Engineer: The binder covers a strand, a neighboring helix and nearby loops on an acyl-CoA thioester hydrolase from Camelimonas.

Target: MTRIRDIPGRMALDAYPFSIVIRATYGDLDANHHINNVALVRFVEETTASLNMRVFGEDAIVRPSGGVQLLTAAVSIDFVAQGFYPGDITAAAGIAHLGRTSFVYASALFQPGRCVAVAHSTLVYARDGAGVAVPDDVRHAMQAFLLKS

Starting binder: MDFTLEIILVFLDNFKPLQSFPDVSIYVEIEPDDDDDDDDYIVRIYVSYFNEDGELVEDTLEIKFSFYN

The predicted pose of the binder on its target:
């Protein structure tokens, strides 16, 4: 199994076309006063949800209708380094692969001078539980968010 | 929160030392079970980490579940 951290560019912030800033809270700390890995998973989720809203629109993500679903088929996360509090996480994302019915988001969490975590999420664009082609207007929007290869 | 990420969170909650370790990798996938009902799925969790002796540990968990209508 290839670890995401071993893929060239995944631990470099400038490889990602999209980012948000997430402020860690005191409740996110483990007993050793580092940001715990559970919180990092939630930060990855927030980041990919934000990119989904950018690509598919807020209503498609928050209030889905018409039988359209984004189904997550797989998630891989590498916890690379410990995160520090207080501090903000720069949470980055982009599209690692764009297929006909499926696509892969790559995401990564950064603090100054370090990559804390890297992740891939494999999603399927589905209608009534079955994968269907990503619509052309969405596919066009996705081009702006492709990772540099 | 999607189901795949919830599986990772539940896994970490049941293996608390991994919540604080760097150098942990977790991969979760969901597949239909080829041998049976339309609603049966197999969840596979692949984990790797370094133990207290500095040795790489790799482990795989399989969980079968069903969605009943």

How does it sit there?

Analyst: Its first strand pairs with the target's strand, and its first helix lies across the target's helix and strand. These structures and outcomes are model predictions, so real binding may differ. Each design is compared with the template, the best binder so far.

Engineer: What about Leu12 to Tyr, in the binder's first helix, against the target's Asn37 and Val38?

Analyst: Computed binding is about unchanged. Tyrosine adds a hydrogen bond to Asn37, but the binder's Asp2 and Thr4 lose theirs to the target's Thr72, perhaps canceling the gain.

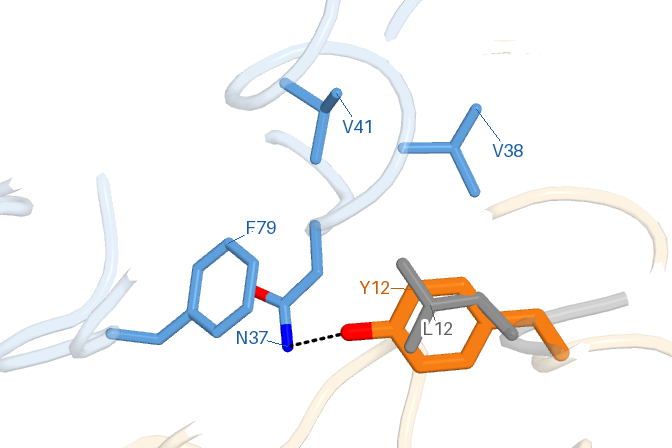
Leu12 to Tyr near Asn37 and Val38, with the old side chain gray, the new one orange and target residues blue. Dashes in these pictures mark polar contacts in a single prediction; the description keeps to bonds found in a majority of the models.

Engineer: And Ser25 to Tyr, where the binder's first strand hydrogen-bonds to the target's Asp78?

Analyst: That is predicted to weaken binding greatly, with no reliable placement for the binder. The ring may be too bulky for a site that suits a small hydrogen-bond donor.

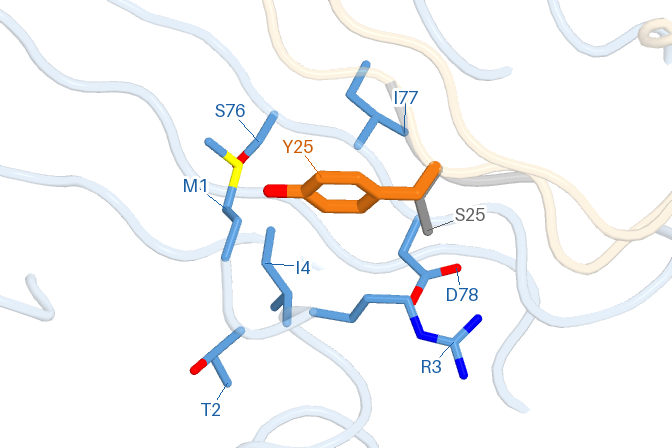
Ser25 to Tyr near the target's Arg3, Ser76 and Asp78.

Engineer: One design combines Ile8 to Tyr with Tyr27 to Ile. Helical Ile8 touches the target's Val41, Val75 and Ile77, and Tyr27 touches its Met1 and Ala74 through Ser76.

Analyst: Computed binding goes down sharply, and the pose becomes uncertain. Crowding at position 8 or lost coverage at 27 could be responsible.

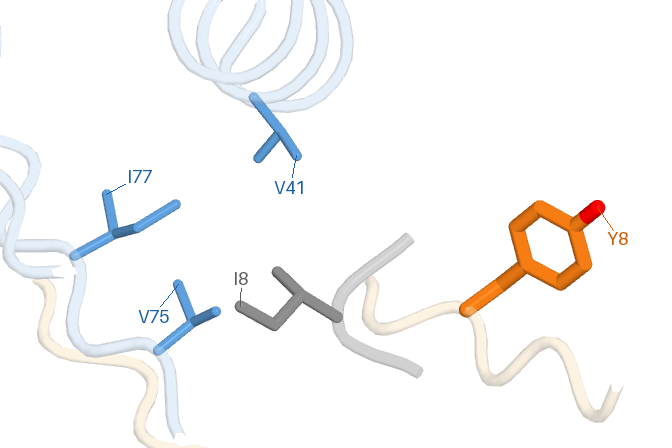
Ile8 to Tyr, overlaid on the template's pose, near Val41, Val75 and Ile77.

Engineer: The binder's Met1 rests on the target's Glu45 and bonds to it through the backbone. What does Met1 to His do?

Analyst: It is computed to be neutral. Histidine hydrogen-bonds to Glu45, while the binder's Glu6 comes near that like charge, possibly offsetting any benefit.

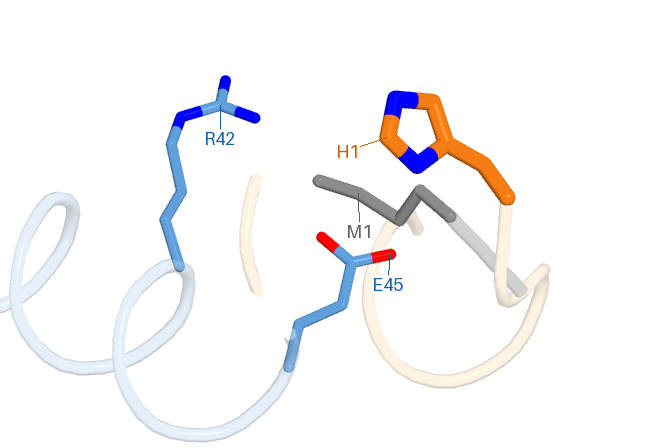
Met1 to His near the target's Arg42 and Glu45.

Engineer: How about Ile26 to Val? This strand residue pairs with the target's Ile77 backbone and touches its Phe79.

Analyst: Little change in binding is predicted. Valine loses the Phe79 contact but keeps the pairing, and its branched shape probably still suits a strand.

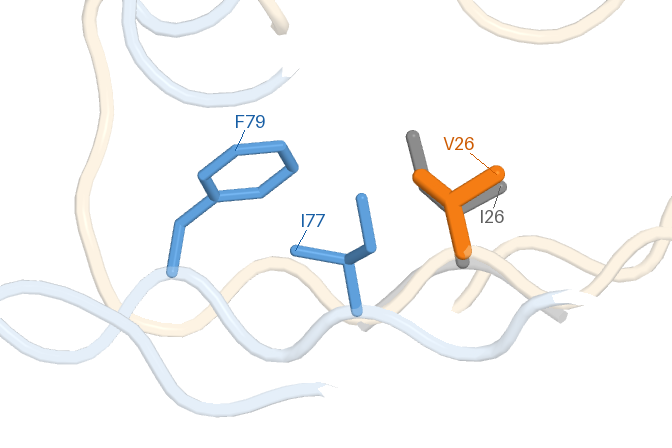
Ile26 to Val near the target's Ile77 and Phe79.

Engineer: And Leu9 to Lys, on the helix facing the target's Val38 and Val41?

Analyst: Computed binding holds steady. Lysine keeps both contacts, reaches Arg42 and forms a salt bridge with Glu45. The cost of placing a charge near valines and arginine may balance that.

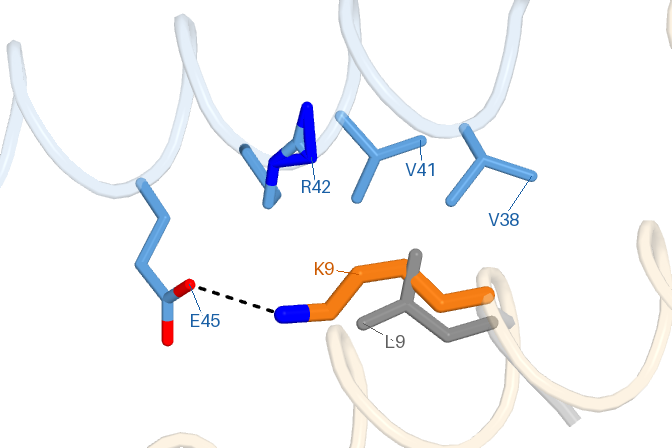
Leu9 to Lys near the target's Val38, Val41, Arg42 and Glu45.

Engineer: Take Ser20 to Pro with Asp23 to Lys. Ser20, in the second helix, bonds to the target's Asp30 and Gln82. Asp23 pairs with its Phe79 backbone and forms a salt bridge with its Arg5.

Analyst: The pair is computed to be strongly unfavorable, leaving no dependable pose. Proline removes a hydroxyl and lysine brings positive charge toward Arg5, so either could be at fault.

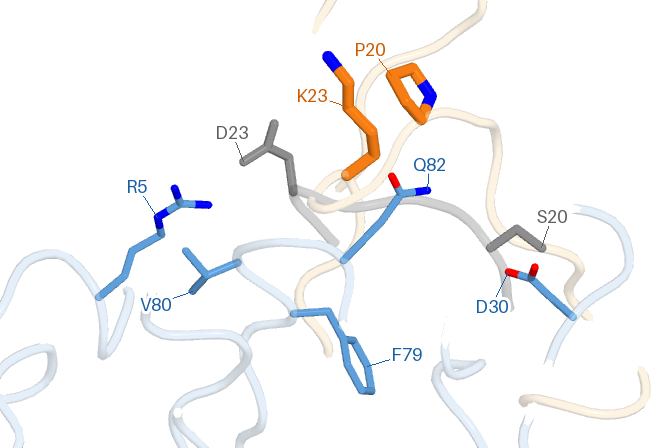
Ser20 to Pro and Asp23 to Lys, overlaid on the template's pose, near Arg5, Asp30, Phe79 and Gln82.

Engineer: What about Ser48 to Asp, at a second-strand position without lasting target contact?

Analyst: Computed binding goes down, and the placement is unclear. The contacts don't explain this, though aspartate generally suits strands poorly.

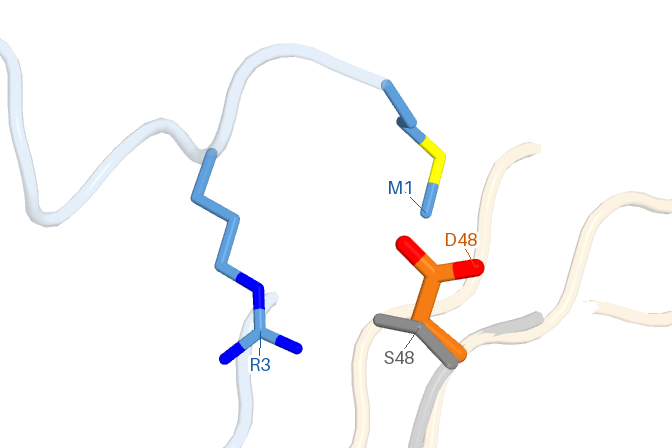
Ser48 to Asp near the target's Met1 and Arg3.

Engineer: Suppose Ile26 to Val comes with Tyr27 to Glu, changing the residues against the target's Phe79 and its Ala74 through Ser76.

Analyst: That is predicted to weaken binding, with an unsettled pose. Valine alone is tolerated, so suspicion falls on swapping the broad ring for a charge.

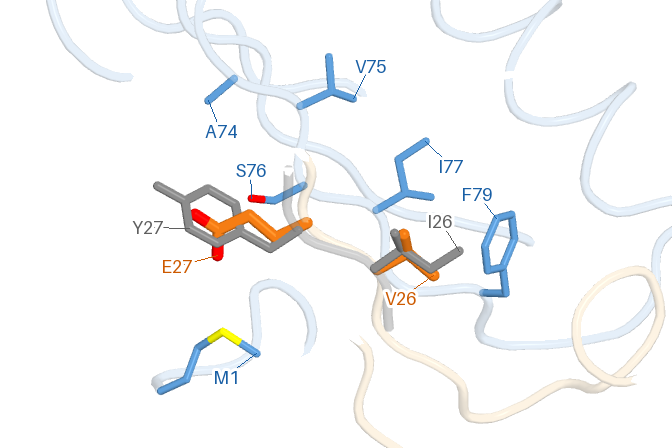
Ile26 to Val and Tyr27 to Glu near the target's Met1, Ala74, Ser76 and Phe79.

Engineer: And Val24 to Asn? Val24 meets the target's Phe79 through both backbone and side chain.

Analyst: It is computed to be unfavorable, and no clear pose emerges. A polar amide is probably a poor partner for the aromatic ring.

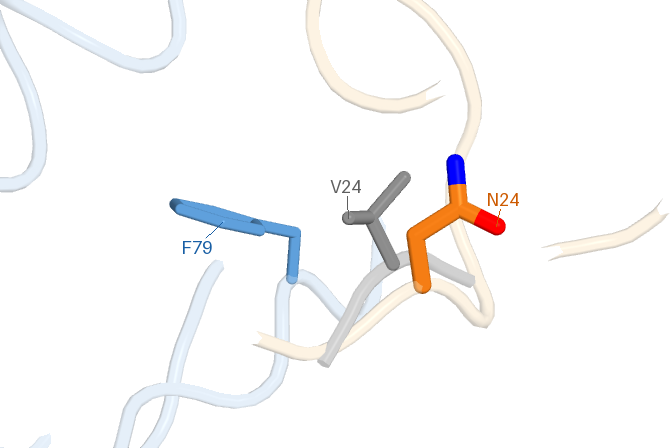
Val24 to Asn near the target's Phe79.

Engineer: Gln19, in the second helix, shares a backbone bond with the target's Asn37 and touches its Val38. What happens with Gln19 to Asn?

Analyst: Computed binding goes up, and this becomes the template. Asparagine keeps those contacts, touches Asn36 and hydrogen-bonds to the backbone of Asn37 and Val38. Its shorter side chain seems to position the amide to cap the start of the target's helix, although the binder's Ser20 loses its bond to Asp30.

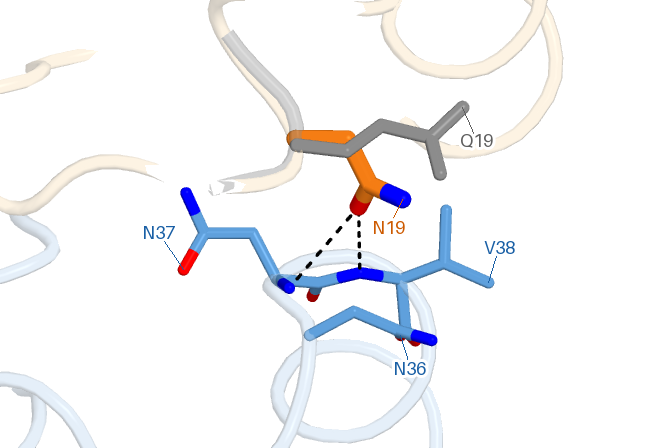
Gln19 to Asn near the target's Asn36, Asn37 and Val38.

Engineer: How about Leu9 to Ile? Here the leucine touches the target's Val38, Val41 and Arg42.

Analyst: The mutation is predicted to strengthen binding and joins the template. The partners are identical, so contacts alone don't explain it, but the different branching may fit more snugly.

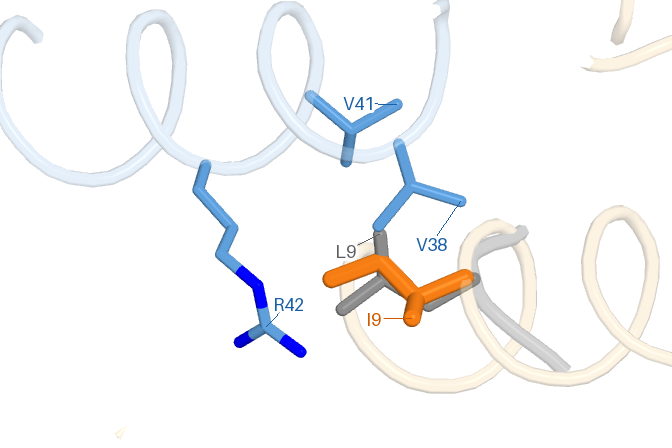
Leu9 to Ile near the target's Val38, Val41 and Arg42.

Engineer: Consider Thr4 to Leu with Pro22 to Ser. Helical Thr4 bonds to the target's Thr72 backbone and touches Ala74 and Val75. Pro22, in a loop, lies against its Ala81 and Gln82.

Analyst: Together they are computed to be favorable, and both enter the template. Leucine gives up the hydrogen bond but spans Thr72 through Val75, serine keeps only Ala81, and the binder's Ser20 regains its Asp30 bond. Wider nonpolar coverage may help, but neither mutation can be credited alone.

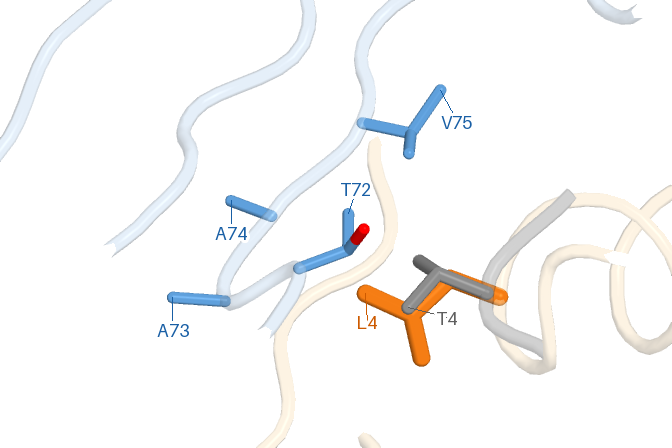
Thr4 to Leu near the target's Thr72, Ala73, Ala74 and Val75.

Engineer: What about Ile26 to Ala, again opposite the target's Ile77 and Phe79?

Analyst: Computed binding goes down steeply. The backbone pairing survives and the Phe79 contact disappears, but valine does the same harmlessly. Alanine may leave a larger cavity or support the strand less well.

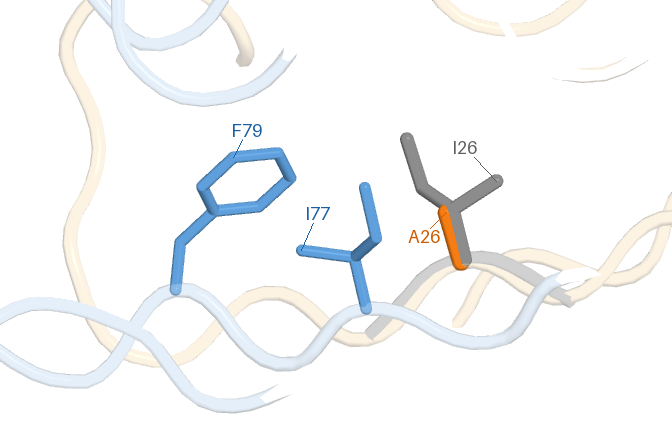
Ile26 to Ala near the target's Ile77 and Phe79.

Engineer: And Val24 to Ala with Ser48 to Glu? Val24 sits against the target's Phe79, and Ser48 only grazes the target's Met1.

Analyst: This design is predicted to weaken binding. Alanine keeps the backbone bond but loses side-chain contact with Phe79, while glutamate settles against Met1. Both positions also fare poorly when mutated singly to other residues, so either may contribute.

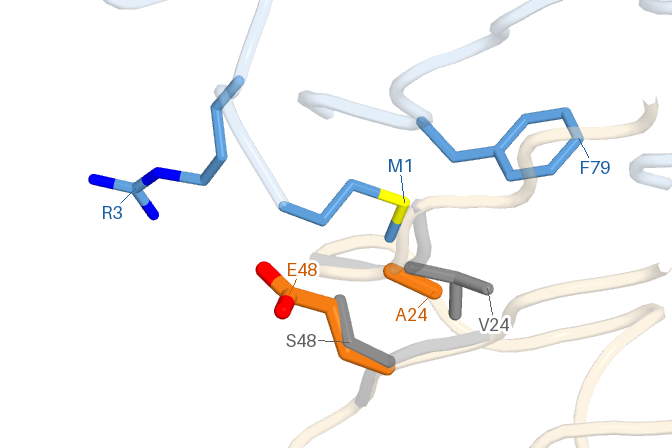
Val24 to Ala and Ser48 to Glu near the target's Met1, Arg3 and Phe79.

Engineer: Does Met1 to Ser matter, with the binder's methionine resting on the target's Glu45?

Analyst: Computed binding stays about level. Serine hardly reaches Glu45, which, together with the histidine result, suggests this terminal side chain contributes little.

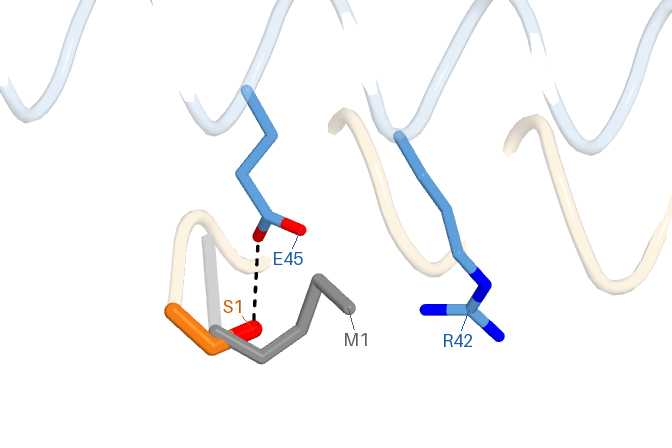
Met1 to Ser near the target's Arg42 and Glu45.

Engineer: What of Ile8 to Trp? In this template Ile8 touches the target's Val75.

Analyst: It is predicted to weaken binding greatly. Tryptophan reaches Val41 and Ile77 instead, while the binder's Met1 and Asp2 lose their hold on Glu45, and Asp2 its bond to Thr72. The ring may lever the helix aside, consistent with the earlier design carrying tyrosine here.

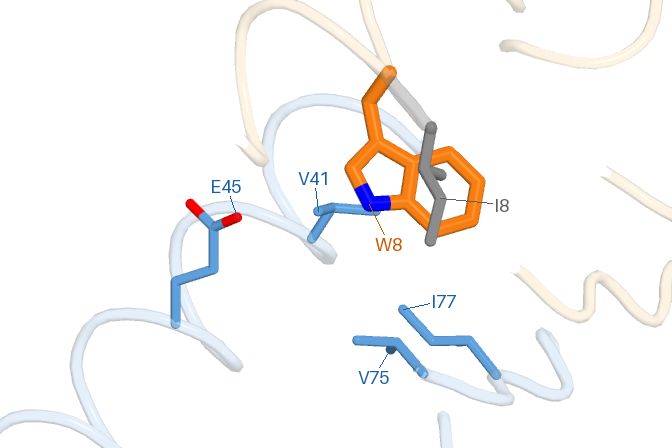
Ile8 to Trp near the target's Val41, Glu45, Val75 and Ile77.

Engineer: And Ser20 to Gln with Asp36 to Ala? Ser20 bonds to the target's Asp30 and Gln82, while the binder's Asp36, in a loop, has no stable target partner.

Analyst: The combination is computed to be unfavorable. Glutamine keeps the Gln82 backbone bond but trades the Asp30 hydrogen bond for one with Asn32, and alanine stays clear of the target. That trade may be costly, though the mutations aren't separated.

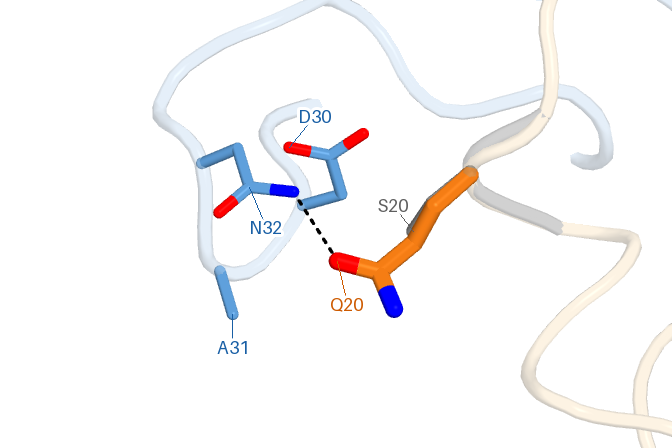
Ser20 to Gln near the target's Asp30, Ala31 and Asn32.

Engineer: Which design comes out best overall?

Analyst: The one carrying Thr4 to Leu, Ile9 in place of Leu9, Gln19 to Asn and Pro22 to Ser. Its computed binding is far above the start's, with a confidently predicted interface.

Final binder: MDFLLEIIIVFLDNFKPLNSFSDVSIYVEIEPDDDDDDDDYIVRIYVSYFNEDGELVEDTLEIKFSFYN

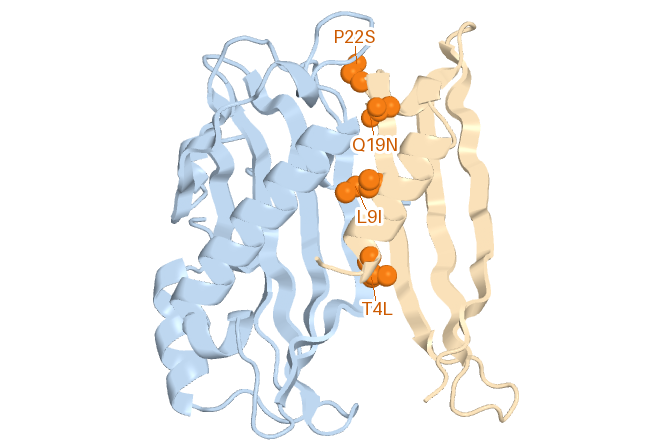
The final complex, with the target pale blue, the binder pale orange and the side chains that differ from the start as orange spheres.

Engineer: So what does this target want from a binder?

Analyst: The predictions favor a strand paired with the target's Ala73 through Phe79, with branched nonpolar side chains at binder positions 24 and 26, serine at 25 facing Asp78 and probably tyrosine at 27. On the helix they favor medium-sized aliphatic residues: isoleucine at 8 and 9 against the target's valines, and leucine at 4, seen only alongside Ser22. Asparagine at 19 suits the backbone of the target's Asn37 and Val38. The binder's Ser20 and Asp23, facing the target's Asp30 and Arg5, look worth keeping, though they change only in paired mutations.

The predictions disfavor large rings at binder positions 8 and 25, alanine at 26, asparagine at 24 and probably acidic residues at 27 and 48. Position 1 is tolerant, and a new hydrogen bond or salt bridge at 12 or 9 brings no computed gain.